Designing a nanobody against ribosomal protein uL24

This site poses a mixed chemical problem. Small residues and exposed backbone lie beside leucines, among positively charged lysines and a flexible-looking tail, so a binder must reconcile hydrogen bonding, nonpolar packing and charge. The target is large ribosomal subunit protein uL24 from the PVC group of bacteria. All structures and binding changes here are computed predictions, not observations.

Target sequence: MKMHVKRGDTVLVLSGADAGKTGKVLQVFPSQARAIVEGIRQVTRHLRKSQDYPKGAIIKKEAPLHVSKLKRQASAAKSVPPRPEKKAK

Starting nanobody: QVQLVESGGGLVQTGGSLRLSCAASGRTSSLYWMGWFRQAPGKEREFVSSIHLDLNVPFYANSVKGRFTISRDNAKNTVYLQMNSLKAEDTAVYYCAATDGGYVDSRREESYDYWGQGTQVTVSS

Modelled complex:
């Protein structure tokens, strides 16, 4: 397989709007050479009121990015929860 | 616990060069990032440069790309900032920062747990 990253790896984003971030790979799409990385390429969605969200919701969801933009960190020595966004802007 | 000590600041003419050093001591083996921030009088502290210590990959603010270079001495746990083609706008206190965080944005000051005292850089015309 041509994938150098797998689910659970910690990766560094090399380029783009998220260059300089590290995060954990949540999912890989080998046929597309893409991956979803926690905290990377988040897209804000505004959910209207529904049974699942009686007051509506504003959520963030990661979009896939090509693995060529990623470099695998050899160790996840500081395996901590994803840093939450601290100050919504 | 990690301690950071900056050095190499000073007064320099426009177009000149300086090299800042940041020596890390203490429990440095857990660090993933070191970086440089600066604060000019009356302004908020801003990102200058960062380097991933395991992968040796640098990042720069747009305002310093092509003029500043971050590097490291792995044996001494020391990070350097070579500042060339200095401008008056580069006048600031420069701070070294470090973090052992595994899921961080290295360009944000909130990502860094350890900070030095700062070293003054003054660029005169």

Numbering runs sequentially along each chain, without an antibody scheme. Each mutant carries substitutions in the nanobody and is compared with the running best, initially the starting design.

1. Problem: Ser29 in CDR1 has no steady target contact. Would Ser29 to Ala make predicted binding worse or better? Solution: Neither. Alanine only grazes target Lys78, so this position probably contributes little.

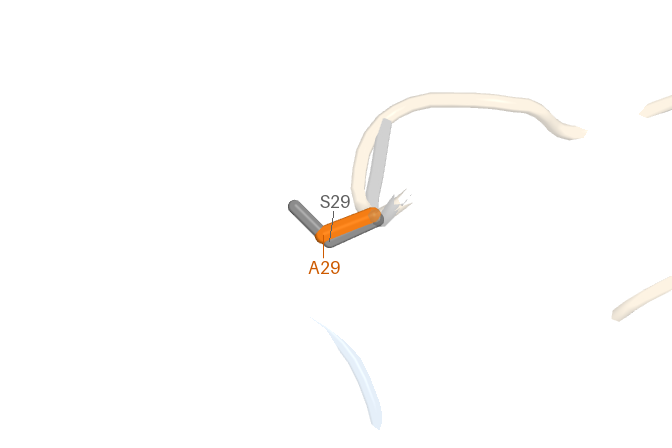
Ser29 to Ala, with the old binder overlaid on the new pose and no target residue near enough to draw; close-ups show old side chains gray, new ones orange and target residues blue. Throughout, dashed lines are the polar contacts of just the one model drawn; the text counts only contacts that most of the models share.

2. Problem: Asp105 in CDR3 packs against target Lys21. Can Asp105 to Asn be regarded as beneficial for predicted engagement? Solution: No, it is inconsequential. Asparagine keeps that packing, suggesting the negative charge is dispensable.

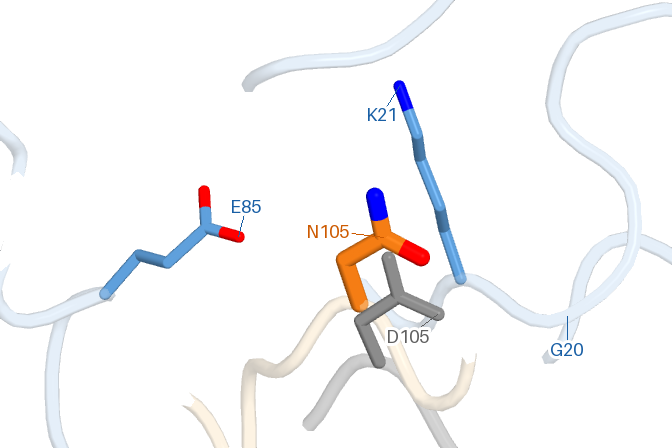
Asp105 to Asn, near target Gly20, Lys21 and Glu85.

3. Problem: Tyr32 in CDR1 hydrogen-bonds to target Gln73 and packs against it, Ala77 and Lys78. Is the target predicted to be bound less tightly after Tyr32 to Arg? Solution: No, about equally tightly. Arginine merely brushes target Gln73 and Ala74; the contacts do not explain why this costs nothing.

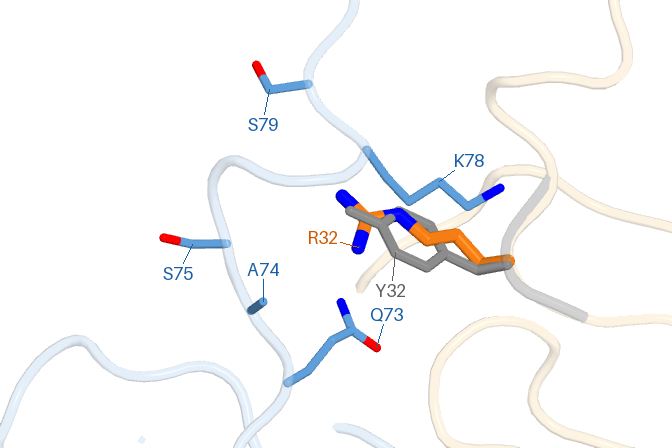
Tyr32 to Arg, old binder overlaid on the new pose, near target Gln73, Ala74, Ser75 and Lys78.

4. Problem: Phe59 in CDR2 rests on target Leu12, Leu14, Ala19 and Gly20. Is it correct that the Phe59 to Met mutant outperforms the running best in predicted binding? Solution: Incorrect; it underperforms. No reliable pose emerges. Flexible methionine is nonpolar too, but probably covers this patch less well than a flat ring.

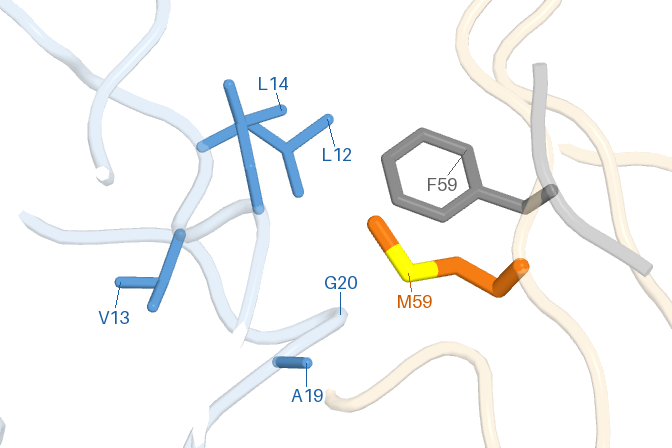
Phe59 to Met, near target Leu12, Val13, Leu14, Ala19 and Gly20.

5. Problem: On that same patch, would Phe59 to His make modelled binding worse or better? Solution: Worse. The mutant's placement is uncertain. Histidine's smaller, polar ring is presumably a poor partner for leucines.

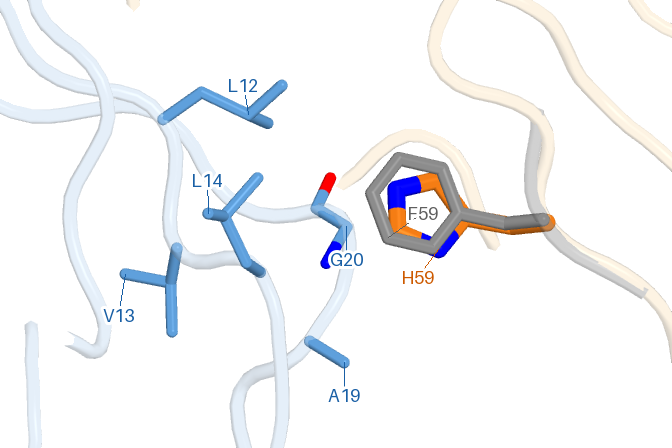
Phe59 to His, overlaid on the earlier pose, near target Leu12, Leu14, Ala19 and Gly20.

6. Problem: In CDR3, Ser106 hydrogen-bonds through backbone and side chain to the target's Gly20 backbone. Arg107 bonds to the backbone of target Ala17 and Ala19, packs on Ala19 and lies near Lys21. Are Ser106 to Asn and Arg107 to Gln together beneficial for predicted engagement? Solution: No, they are detrimental. No dependable pose results. Disturbed hydrogen bonding is plausible, but neither substitution can be blamed alone.

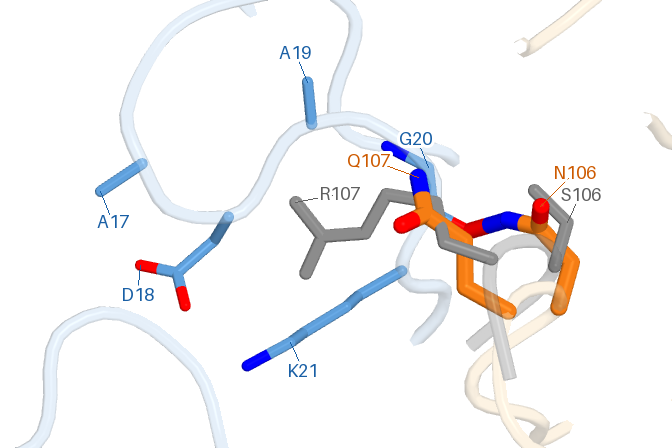
Ser106 to Asn and Arg107 to Gln, near target Ala17 through Lys21.

7. Problem: The backbone of Ser30 in CDR1 hydrogen-bonds to target Lys78. Is the target predicted to be bound less tightly after Ser30 to Tyr? Solution: No, about equally tightly. Tyrosine leans on target Pro81, while binder Leu31 and Asp54 engage Lys78 instead, apparently an even trade.

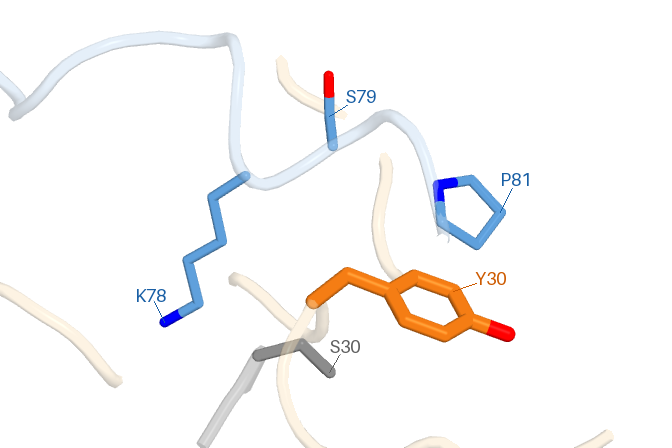
Ser30 to Tyr, near target Lys78, Ser79 and Pro81.

8. Problem: Ser30 still bonds to target Lys78, and Arg107 to the target backbone near Lys21. With Ser30 to Ile and Arg107 to Phe, is the mutant predicted to outperform the running best? Solution: Yes, and both substitutions carry forward. Ile30 has no steady contact, while Phe107 packs on target Gly20. Removing a positive charge near Lys21 may help, though the two effects are not separated.

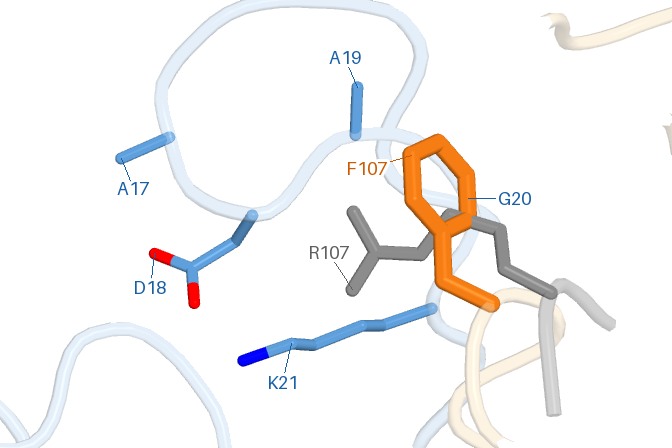
Arg107 to Phe, near target Ala17 through Lys21.

9. Problem: Tyr103 in CDR3 packs against target Gly23, Pro81, Pro82 and Arg83. Would Tyr103 to Ile make predicted binding worse or better? Solution: Far better, and this becomes the running best. Isoleucine lies on target Thr22 and Gly23, leaving the tail. A compact, branched side chain may suit that strand, although the contacts alone do not explain so large a gain.

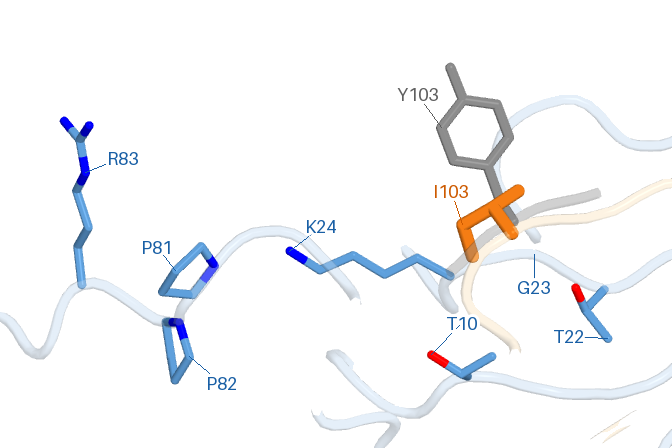
Tyr103 to Ile, near target Thr22, Gly23 and Pro81 through Arg83.

10. Problem: Ser106 still bonds to target Gly20 through backbone and side chain. Is Ser106 to Val beneficial for predicted engagement? Solution: No, it is detrimental. Valine keeps the backbone pairing and packs on Gly20, but lacks the hydroxyl, whose hydrogen bond probably matters.

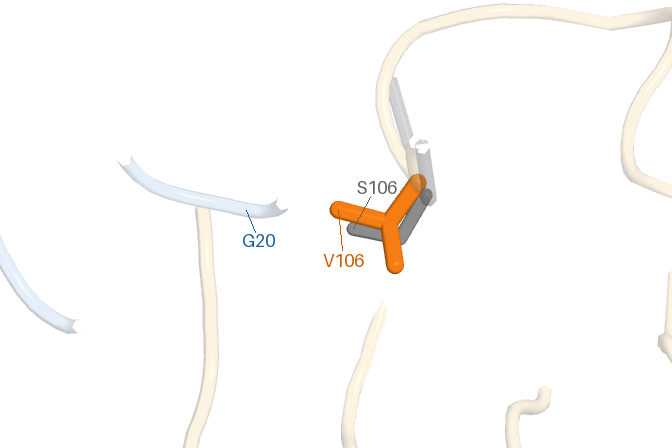
Ser106 to Val, old binder overlaid on the new pose, beside target Gly20.

11. Problem: Tyr32 now packs on target Gln73 and Ala76 and hydrogen-bonds to the Ser75 backbone. Is the target predicted to be bound less tightly after Tyr32 to His? Solution: Yes, less tightly. Histidine only skims target Gln73 and Lys78. Its shorter reach may matter, though arginine also made little contact and was tolerated in the starting design.

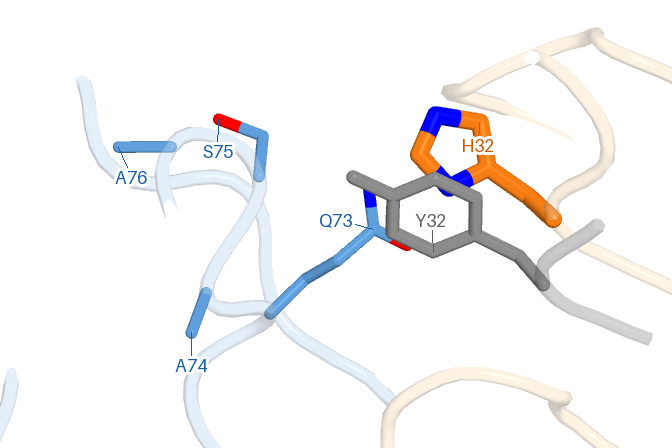
Tyr32 to His, near target Gln73 through Ala76.

12. Problem: Ser106 sits against the target's Gly20 backbone. Is the Ser106 to Lys mutant predicted to outperform the running best? Solution: No; it underperforms by a wide margin. No convincing pose is found. Lysine probably cannot reproduce serine's short-range bond, and it brings positive charge toward target Lys21.

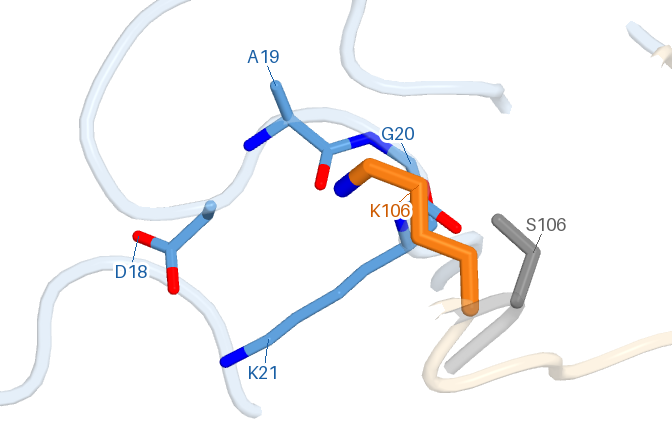
Ser106 to Lys, overlaid on the earlier pose, near target Asp18 through Lys21.

13. Problem: Phe107 now packs on target Ala19 and Gly20. Would Phe107 to Ile make computed binding worse or better? Solution: Neither. Isoleucine makes only slight contact with Ala19, suggesting that the ring's packing is not essential.

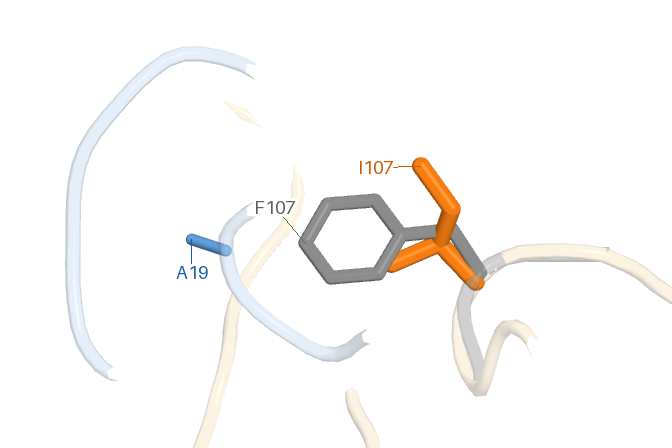
Phe107 to Ile, old binder overlaid on the new pose, near target Ala19.

14. Problem: The backbone of Gly102 in CDR3 hydrogen-bonds to target Thr22. Can Gly102 to His be regarded as beneficial for predicted engagement? Solution: No, it is inconsequential. Histidine keeps that bond, adds bonds to target Thr10 and Gln73, and packs on Thr10. The cost of burying a polar ring may offset these contacts.

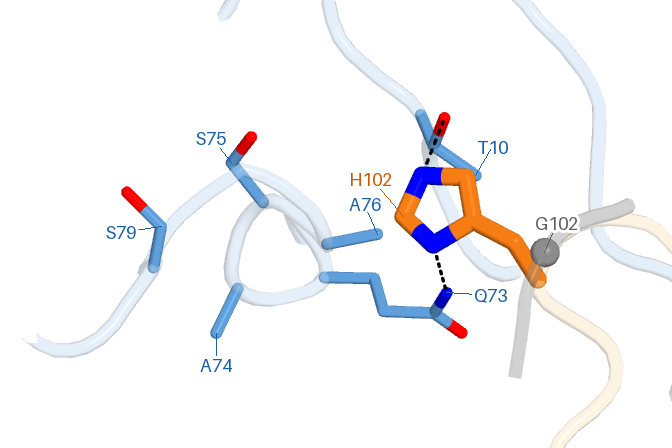
Gly102 to His, near target Thr10 and Gln73 through Ala76.

15. Problem: Asp105 still lies against target Lys21. Is the target predicted to be bound less tightly after Asp105 to Arg? Solution: Yes, far less tightly. Arginine still packs there, but places like charges together. Since neutral asparagine was tolerated, repulsion is a likelier cause than loss of the acid.

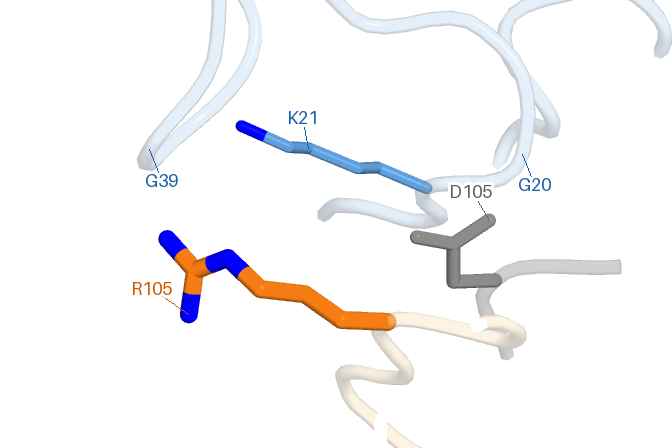
Asp105 to Arg, near target Gly20, Lys21 and Gly39.

16. Problem: Ser106 offers target Gly20 both backbone and hydroxyl. Is the Ser106 to Gly mutant predicted to outperform the running best? Solution: No; it falls far short, with no trustworthy pose. Glycine adds no bulk, so crowding cannot explain every loss here; the missing hydroxyl and a looser loop are plausible causes.

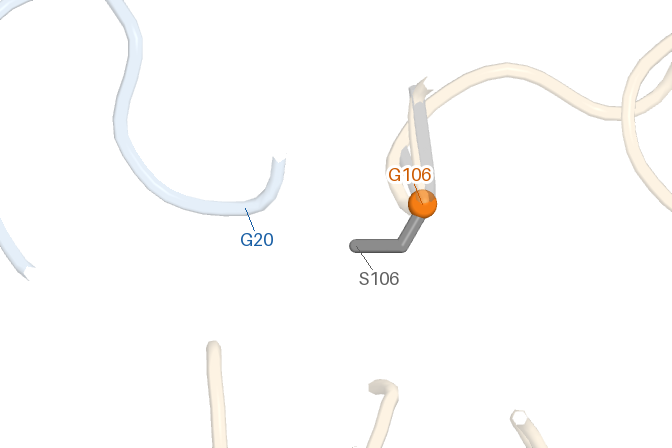
Ser106 to Gly, overlaid on the earlier pose, beside target Gly20.

17. Problem: Phe59 covers target Leu12, Leu14, Ala19 and Gly20, and Phe107 touches the last two. Would Phe59 to Tyr with Phe107 to Tyr make predicted binding worse or better? Solution: Far worse. Tyr59 bonds to the target's Val13 backbone but loses Leu14, and Tyr107 keeps only Gly20. Hydroxyls may suit this nonpolar patch poorly, but neither substitution is tested alone.

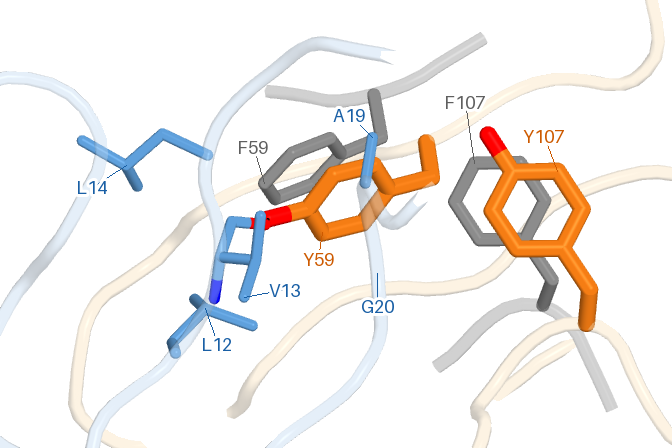
Phe59 to Tyr and Phe107 to Tyr, near target Leu12, Val13, Leu14, Ala19 and Gly20.

18. Problem: Gly102 meets target Thr22 through its backbone. Is Gly102 to Ala beneficial for predicted engagement? Solution: Yes, it is beneficial, and it carries forward. Alanine's backbone bonds to target Thr22 and Gln73, while binder Leu31, Tyr32 and Asp54 gain contacts with target Lys78. A methyl group may steady the loop without histidine's polar bulk.

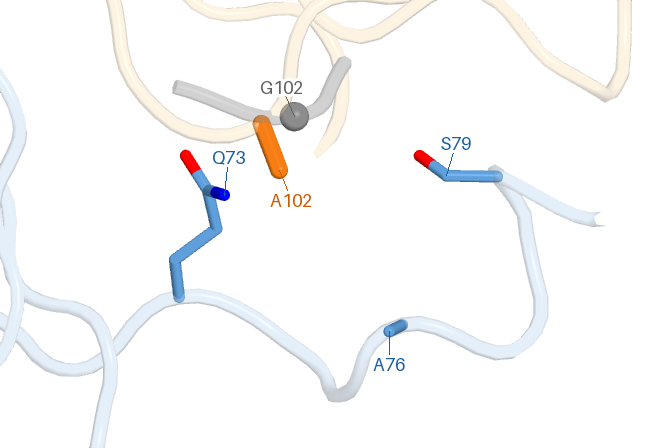
Gly102 to Ala, near target Gln73, Ala76 and Ser79.

The best design overall combines Ser30 to Ile, Gly102 to Ala, Tyr103 to Ile and Arg107 to Phe. It is predicted to bind far better than the start, with moderate confidence in the modelled interface.

Final sequence: QVQLVESGGGLVQTGGSLRLSCAASGRTSILYWMGWFRQAPGKEREFVSSIHLDLNVPFYANSVKGRFTISRDNAKNTVYLQMNSLKAEDTAVYYCAATDGAIVDSFREESYDYWGQGTQVTVSS

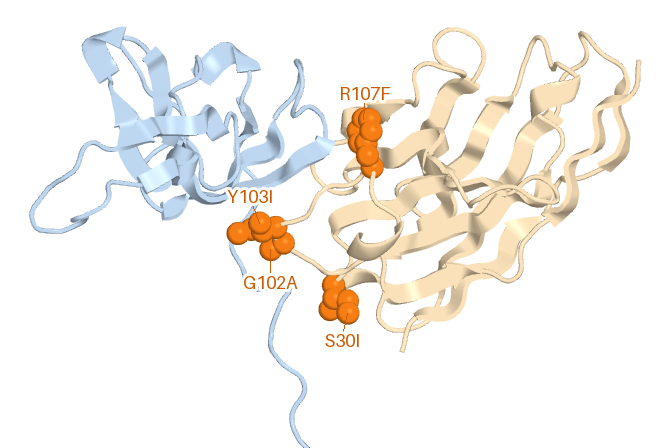
The final complex, target pale blue and binder pale orange, with side chains that differ from the start as orange spheres.

The predictions favor a binder whose CDR3 follows the target's Gly20 to Gly23 strand, with binder Val104 pairing backbones with Thr22 and Ser106 with Gly20. They favor serine at 106, small alanine at 102 and branched, nonpolar isoleucine at 103. Binder position 105 accepts an acid or a neutral amide, and 107 accepts phenylalanine or isoleucine.

On the target's Leu12 and Leu14 patch, they favor phenylalanine at binder position 59, alongside Trp33, His52, Leu55 and Val57, which are never varied. Tyrosine at binder position 32 is preferred over histidine near target Gln73, while binder positions 29 and 30 appear tolerant. The predictions argue against positive charge beside target Lys21, against replacing binder Ser106 or Phe59, and against assuming that more contacts mean tighter binding.